An arginine on one of the target's loops stood out at this site, surrounded in the starting model by a tyrosine, a tryptophan and two glutamates from the binder. The target was a bacterial mannose-6-phosphate isomerase-like protein of the cupin superfamily, and the binder was a nanobody. All structures and outcomes here came from model predictions, and none from an experiment.

The target sequence: MIRRSGEYRTEQREEMRGGKGTVTIEHFWEPKTEMRSHTRMCAKLTIPPGGSIGFHPHDAEEEIFVVIRGTAEADDNGEVVQLGVGDTLLTGNGDGHAIRCTSEEPLELLAVIATY

The starting nanobody: EVQLQESGGGLVQAGGSLRLSCAASGSLLDEYNSGWYRQAPGKQREVVAVIFTSGKLYYVDSVKGRFTISRDNAKNTVYLQMNSLKPEDTAVYYCNVERVGLYGEEEWGKGTLVTVSS

Folding the sequences together gives this model.
């Protein structure tokens, strides 16, 4: 299956996980109906300058972030780190994370959630 | 659509206890991860405790051993028992639920104020 840029189902979330601002989510593929593996999400997240996704834990799943544009500060289970393009963050099995945009351009992340 | 109502906040002296309640209506909590977040003046909202649908619990380190999250499915209610309260626990406490299986589908309560005096 092929889906073209501009054809993704798009939604917006305010103050996601207690964060700041509006996160835009472009779903590349739908879970269950299109992605038949144990994949709960495969999407691009766009976080505006000064925006964030608040700290939250994961259970029975893992989430991968890949920075594809901009820069971020991430909280990786209590460790605060800086991320740039090409850097990745893996969180799962009872751990938590947060991420915020630190660049003047929007932060763009590829996000994948796989369930156990 | 799930709707959330917190109660149990108030003024308490340091070392005291409060029990927060979050009553849900419109949907059963058995398909939701449920939690409490708090926001102190001038600070970002932070996670305090989460109870997953599996029954697993998460606590932020600053409240471990003092706070206990629980869920009563028959009453469709999530609780936060707060013991040994400290002035730094002063915040607006928010109930949060996230539906399992649908990323980003979360709902918030309106919040309940907890003030801990020294």
């Amino acid at each position: 299956m092929i889906r073209r840029s501009g054809e993704y189902r798009t939604e917006q979330r305010e103050e996601m996980r207690g964060g700041k601002g509006t996160v835009t989510i472009e779903h590349f593929w739908e879970p269950k109906t299109e992605m038949r593996s144990h994949t709960r999400m495969c999407a691009k997240l766009t976080i505006p300058p000064g925006g964030s996704i608040g700290f939250h834990p994961h259970d029975a799943e893992e989430e991968i972030f890949v920075v594809i544009r901009g820069t971020a500060e991430a909280d990786d289970n209590g460790e605060v780190v800086q991320l740039g393009v090409g850097d990745t963050l893996l969180t799962g099995n009872g751990d938590g994370h947060a991420i915020r945009c630190t660049s003047e351009e929007p932060l763009e992340l590829l996000a994948v959630i796989a369930t156990y | 659509e799930v709707q959330l109502q917190e109660s149990g906040g108030g003024l308490v002296q340091a070392g005291g206890s409060l029990r927060l309640s979050c009553a849900a209506s419109g949907s059963l909590l058995d398909e939701y991860n449920s939690g409490w977040y708090r926001q102190a003046p001038g600070k970002q909202r932070e996670v305090v405790a989460v109870i997953f649908t599996s029954g697993k619990l998460y606590y932020v380190d600053s409240v471990k051993g003092r706070f206990t999250i629980s869920r009563d499915n028959a009453k469709n209610t999530v609780y936060l028992q707060m013991n040994s309260l400290k002035p730094e626990d002063t915040a607006v406490y928010y109930c949060n639920v996230e539906r399992v299986g649908l990323y980003g589908e979360e709902e918030w309560g309106k919040g309940t104020l907890v003030t801990v005096s020294s």

Numbering runs sequentially along each chain, without an antibody scheme. The arginine was target R17, met by binder framework residues Y37 and W108 and by E98 and E106 of the CDR3 loop. Nearby, binder Y103 lay against target M16, R40, M41 and I113. The CDR2 loop and framework V47 covered a second patch, target F55, P57, H58 and D59. Each variant was compared with the parent sequence, meaning the best design up to that point. All swaps were in the binder.

L57I changed a CDR2 leucine that had no consistent contact with the target. In predicted binding, the variant matched the parent sequence and was not kept. Isoleucine found no steady partner either, so rearranging this hydrophobic side chain probably meant little to the interface.

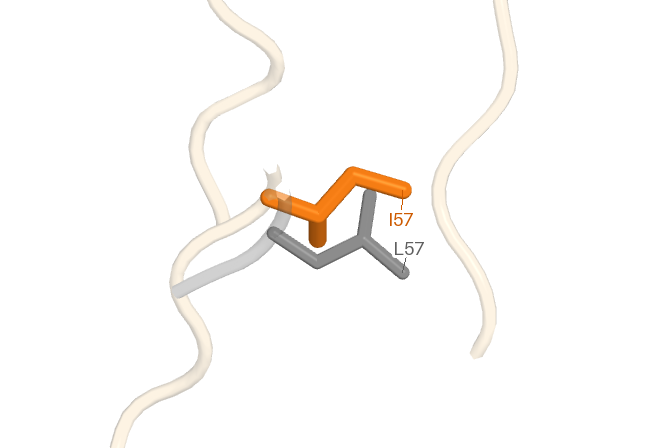
L57I, with no target residue near enough to draw; close-ups show old side chains in gray, new ones in orange and target residues in blue. Each close-up shows one of several predicted models, with close polar atoms joined by dashes; some don't hold up in repeat predictions, and the text doesn't count them.

V50L and Y58G came together, altering two CDR2 residues that rested on target P57. The pair rendered the binder far less potent in the prediction, and the model could no longer place it with confidence. Glycine removes an entire aromatic ring, while leucine may have crowded the proline, but the effects could not be separated.

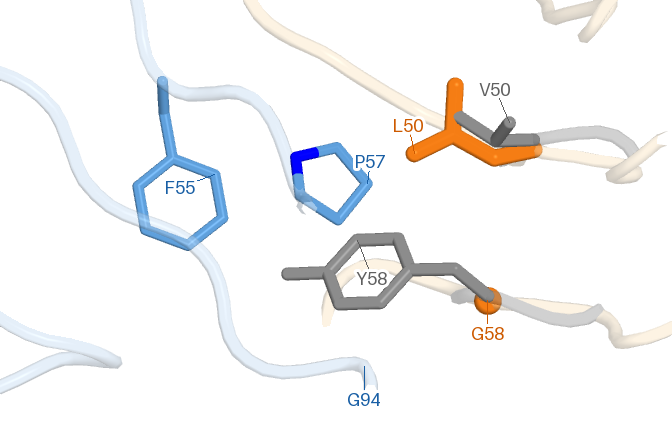
V50L and Y58G with target F55, P57 and G94.

Y58W enlarged that same ring beside target P57, this time with V50 intact. The variant was a keeper, predicted to bind better, and became the parent sequence. Tryptophan held on to P57 and also reached target F55. Its broader face likely covered more of this nonpolar patch.

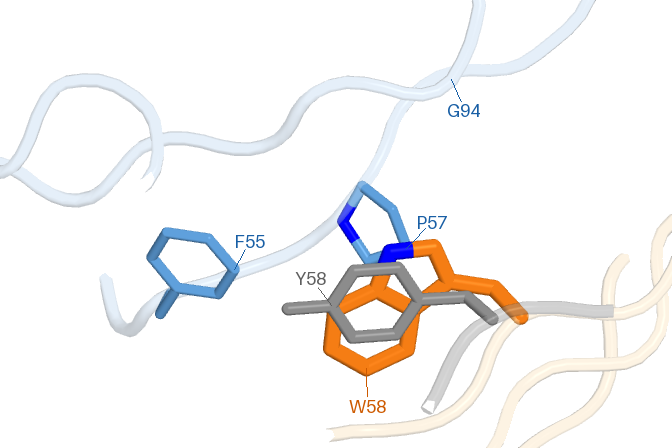
Y58W with target F55, P57 and G94.

Y103E put an acid in place of a CDR3 tyrosine that, in the new parent's model, only grazed target R9, E11, R13 and P31. The call for predicted binding was flat. Glutamate brushed R9 and P31 without forming a salt bridge, which may explain why the nearby arginines brought no benefit.

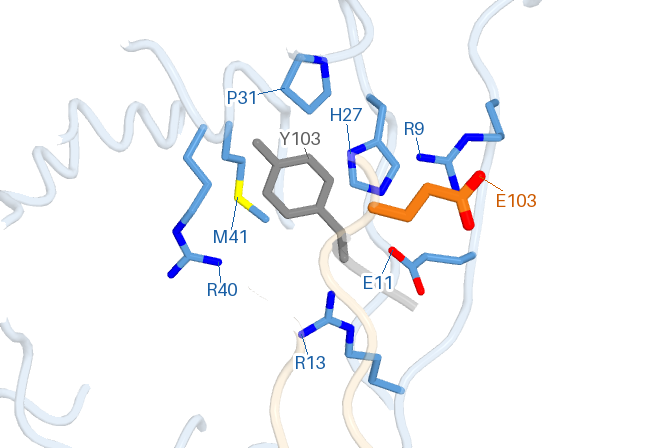
Y103E with target residues including R9, E11, R13 and P31.

Y103F removed just the hydroxyl from the same loosely engaged tyrosine. Its computed standing was level with the parent sequence, and tyrosine stayed. Phenylalanine made no lasting contact. Taken with the glutamate result, this suggested that the side chain contributed little at this stage.

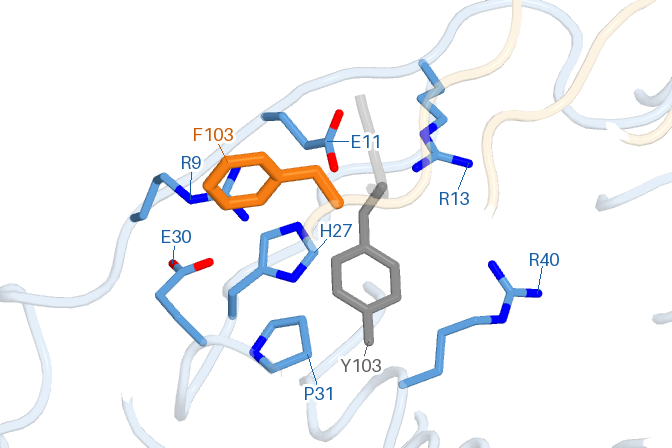
Y103F with target residues including R9, R13, E30 and P31.

F52N replaced a CDR2 ring that lay across target P57, H58 and D59. The swap left the binder much less potent in the model, with no reliable docked position. A small polar amide probably could not stand in for the wide nonpolar surface of phenylalanine.

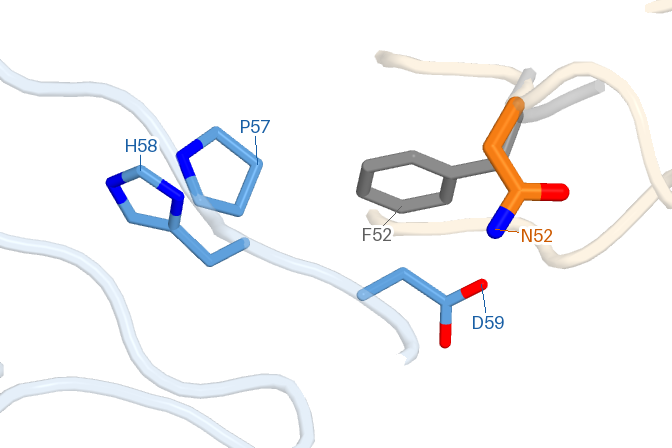
F52N, laid onto the earlier design's pose, with target P57, H58 and D59.

W58H put a smaller, more polar ring where tryptophan spanned target F55 and P57. This variant was one to drop, as it was predicted to bind worse. The binder's histidine still touched P57 but no longer reached F55, supporting the idea that tryptophan helped by covering both.

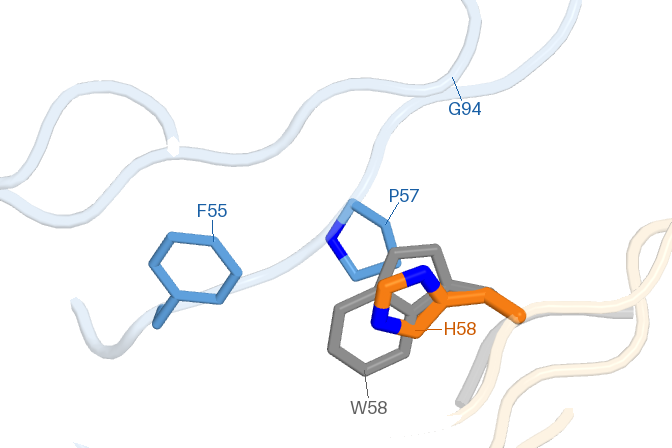
W58H with target F55, P57 and G94.

F52S cut the phenylalanine over target P57, H58 and D59 down to a serine. Predicted binding went sharply down, and the model again failed to settle on a pose. As with asparagine, the likely trouble was the missing ring, which a short polar group could not replace.

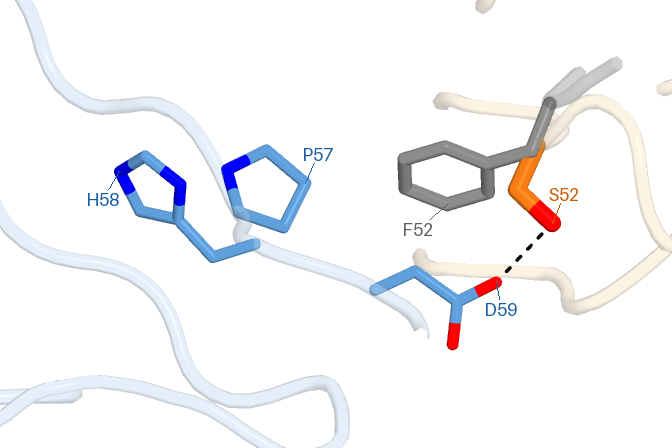
F52S with target P57, H58 and D59.

K56R exchanged one positive CDR2 side chain for another at a salt bridge with target D59. The variant ran even with the parent sequence in the prediction, so lysine remained. Arginine preserved both the bridge and the packing against D59, and either base seemed able to do the job.

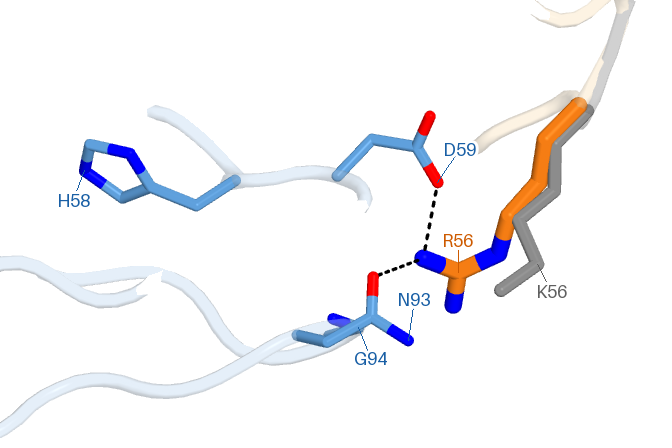
K56R with target H58, D59, N93 and G94.

V50I added a carbon to the valine resting on target P57. It made the binder neither more nor less potent in the model and was set aside. Isoleucine sat against the same proline and gained no new partner, suggesting room for slightly more bulk but no reward for it.

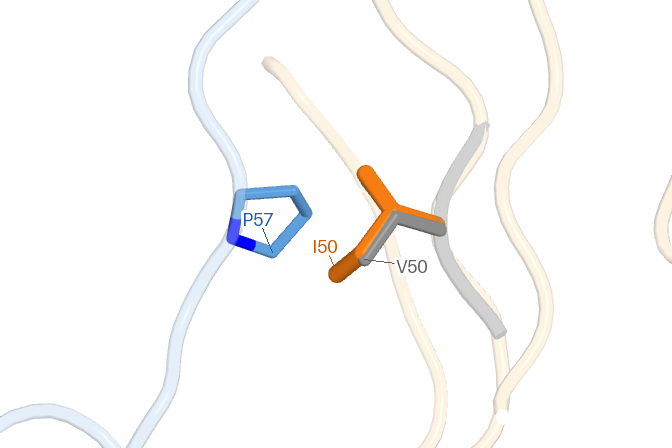
V50I with target P57.

W58H was then paired with E106L. The tryptophan covered target F55 and P57, while the CDR3 glutamate lay along target R17, forming a salt bridge with its side chain and a hydrogen bond to its backbone. This was a variant to drop, with far worse predicted binding and no trustworthy pose. W58H alone had cost less, so E106L probably added to the damage, as leucine can make neither polar interaction.

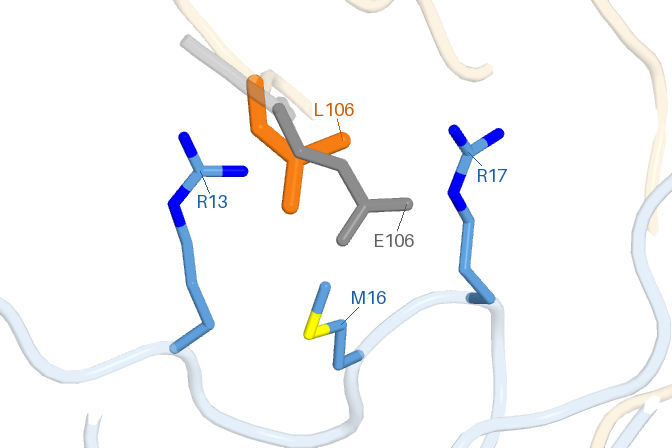
E106L with target R13, M16 and R17.

G101D added an acid to CDR3 where glycine had only skimmed target P31 and R40. Here the call for predicted binding was up, and the swap joined the parent sequence. Aspartate made just a glancing contact with target K32, too little to explain the gain. Attraction to this basic neighborhood, or a less flexible loop, might have contributed.

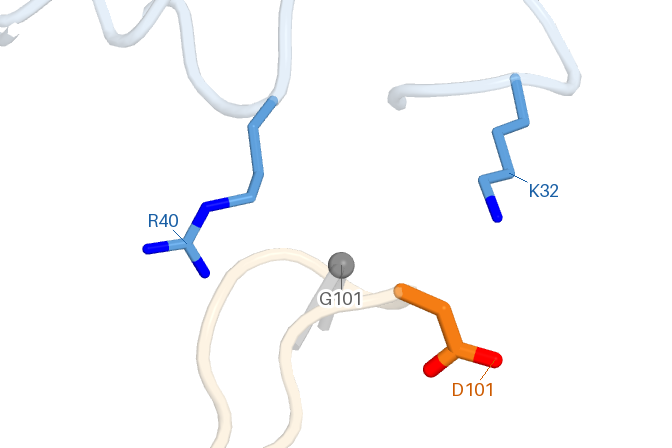
G101D with target K32 and R40.

R99D reversed the charge of a CDR3 residue at the fringe of target R40. It outperformed the parent sequence in the prediction and was carried forward. Aspartate itself still hardly met R40, but the backbones of binder L102 and Y103 gained hydrogen bonds to target R13, and Y103 also bonded to target E30. Binder R45 lost a salt bridge with target E15. Removing a positive charge near the target's arginines may have let the loop settle closer.

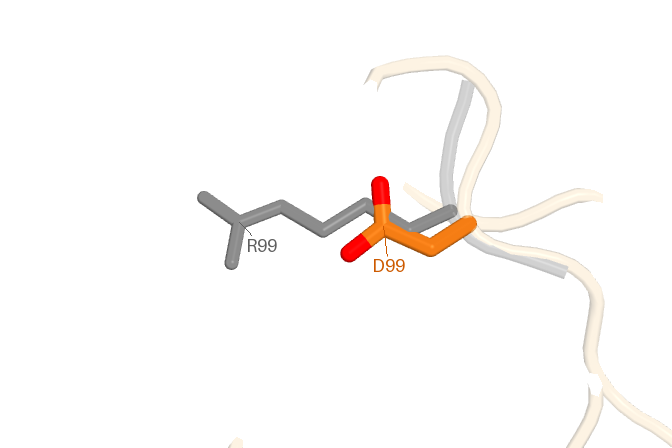
R99D, with no target residue close enough to be drawn.

D99A and G104K changed that new aspartate, still at the edge of target R40, and a CDR3 glycine whose backbone bonded to target R13. Together they rendered the binder far less potent in the model. Alanine stayed marginal and lysine kept the backbone bond, but binder Y103 lost its hold on target R13, H27 and E30. The loop seemed to have shifted, though this variant could not show which swap was responsible.

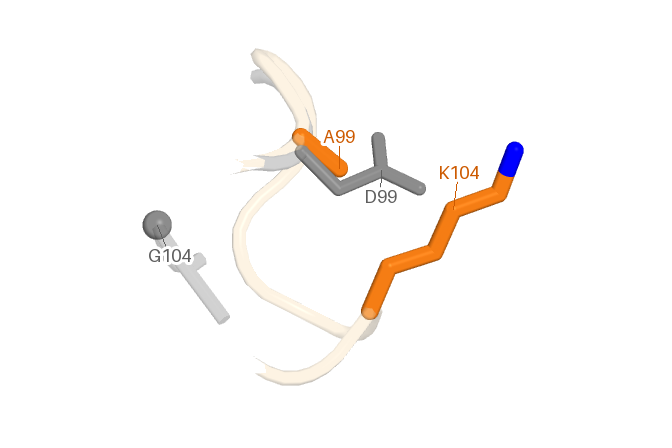
G104K and D99A, with the old binder laid onto the new pose and no target residue close enough to be drawn.

L102N and E105R also came as a CDR3 pair. The leucine's backbone bonded to target R13, while the glutamate leaned on R13 and sat near the like charge of target E11. The variant was a keeper, with better predicted binding, and became the parent sequence.

Asparagine had no stable contact, while arginine formed a salt bridge with E11 despite coming close to target R9 and R13. Binder V100 now met target R40, and the backbone of binder G104 bonded to target R17. Turning repulsion at E11 into attraction was a plausible benefit, but neither swap was tested alone.

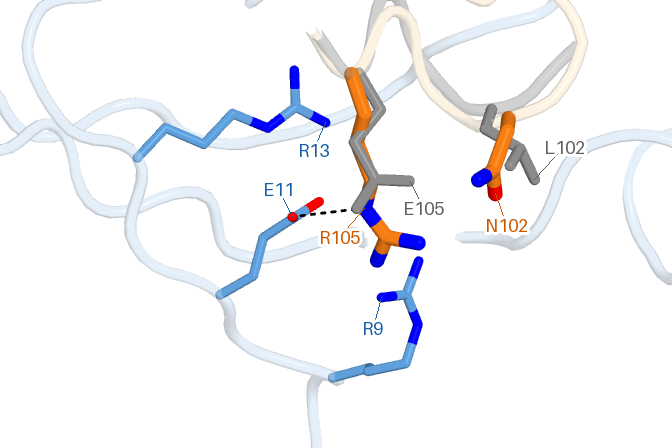
E105R and L102N with target R9, E11 and R13.

G104K returned on its own, at a glycine whose backbone now bonded to both target R13 and R17. Predicted binding was steeply down. Lysine kept the R13 bond, touched target M16 and R17, and gained a hydrogen bond to target H56 and a salt bridge with target E63. However, it lost the backbone bond to R17 and brought a positive charge beside it. Binder V100 slipped off target R40, and binder Y103 off target R9 and E30. Making room for the long side chain probably displaced the loop.

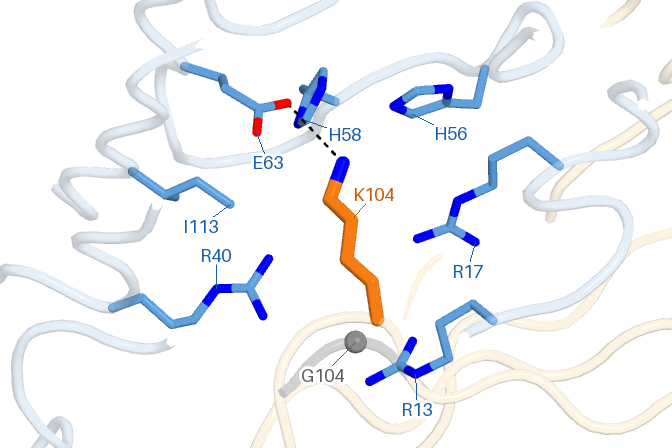
G104K with target residues including R13, R17, H56 and E63.

V100Q lengthened a CDR3 residue lying against target R40 and made it polar. In the computed comparison it tied with the parent sequence, so valine stayed. Glutamine kept the R40 contact and added a hydrogen bond to target E61, which perhaps only repaid the cost of taking the amide out of water.

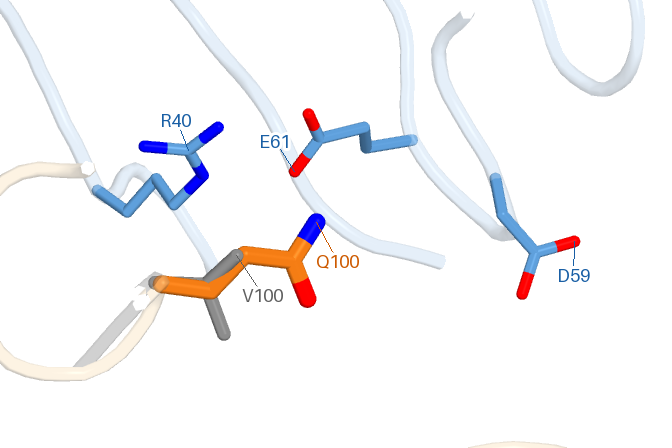
V100Q with target R40, D59 and E61.

F52I offered a hydrophobic but nonaromatic replacement for the ring on target P57, H58 and D59. The swap made the binder far less potent in the prediction. Isoleucine touched only D59, and binder S54 lost its hydrogen bond to that residue, although binder Q44 gained one to target S52. Alongside the asparagine and serine results, this suggested that the position needed a broad, flat ring.

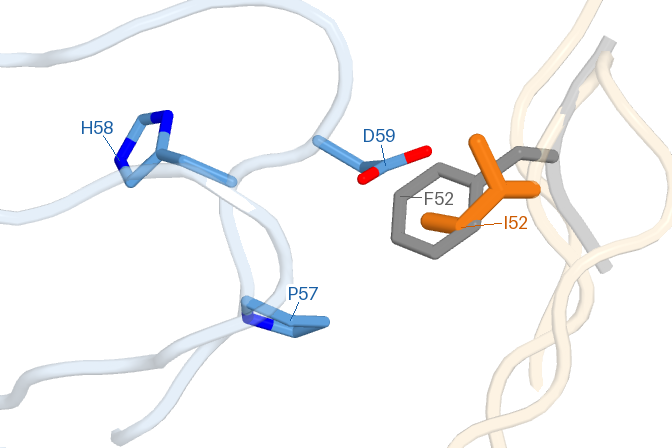
F52I with target P57, H58 and D59.

S54D placed an acid where a CDR2 serine hydrogen-bonded to target D59. The variant brought no gain and no loss in predicted binding, and was not kept. The new aspartate faced a like charge at D59, and binder G104 lost its backbone bond to target R17. The contacts did not explain why these changes cost so little.

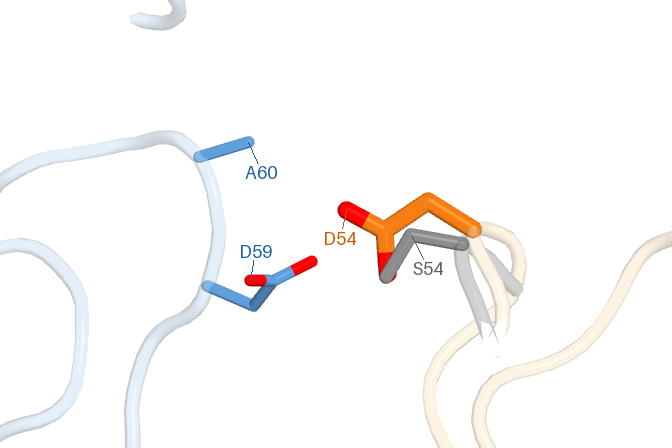
S54D with target D59 and A60.

The best design overall carried Y58W, R99D, G101D, L102N and E105R. It was predicted to bind far better than the starting nanobody, with a confidently modelled interface in which binder D101 now formed a salt bridge with target K32.

Its sequence: EVQLQESGGGLVQAGGSLRLSCAASGSLLDEYNSGWYRQAPGKQREVVAVIFTSGKLWYVDSVKGRFTISRDNAKNTVYLQMNSLKPEDTAVYYCNVEDVDNYGREEWGKGTLVTVSS

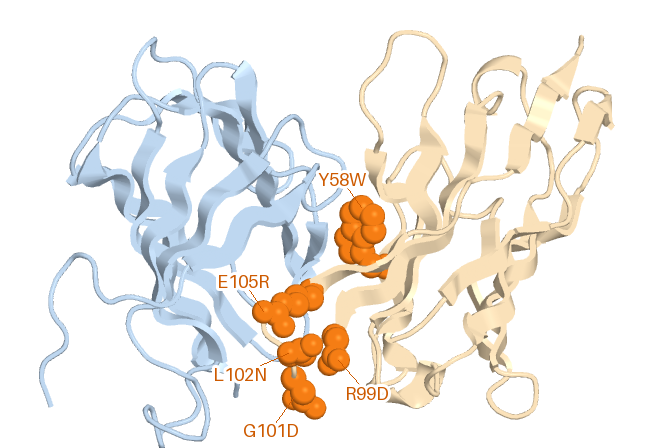
The whole final complex, with the target in pale blue, the binder in pale orange and side chains that differ from the start as orange spheres.

The predictions favored broad aromatic cover for the target's F55 to D59 patch: phenylalanine at binder position 52 and tryptophan at 58, with valine or isoleucine at 50. Smaller replacements for either ring fared poorly. Lysine or arginine at binder position 56 served equally well against target D59.

Around target R17, the favored design retained binder Y37 and W108 for packing and E98 and E106 for salt bridges, though of these only E106 was varied, and never alone. In CDR3, the predictions favored aspartates at 99 and 101, and asparagine at 102 together with an arginine at 105 facing target E11. They also favored keeping glycine at 104, its backbone bonded to target R13 and R17. Lysine there was a swap to avoid, since its new contacts came at the expense of the surrounding loop's fit.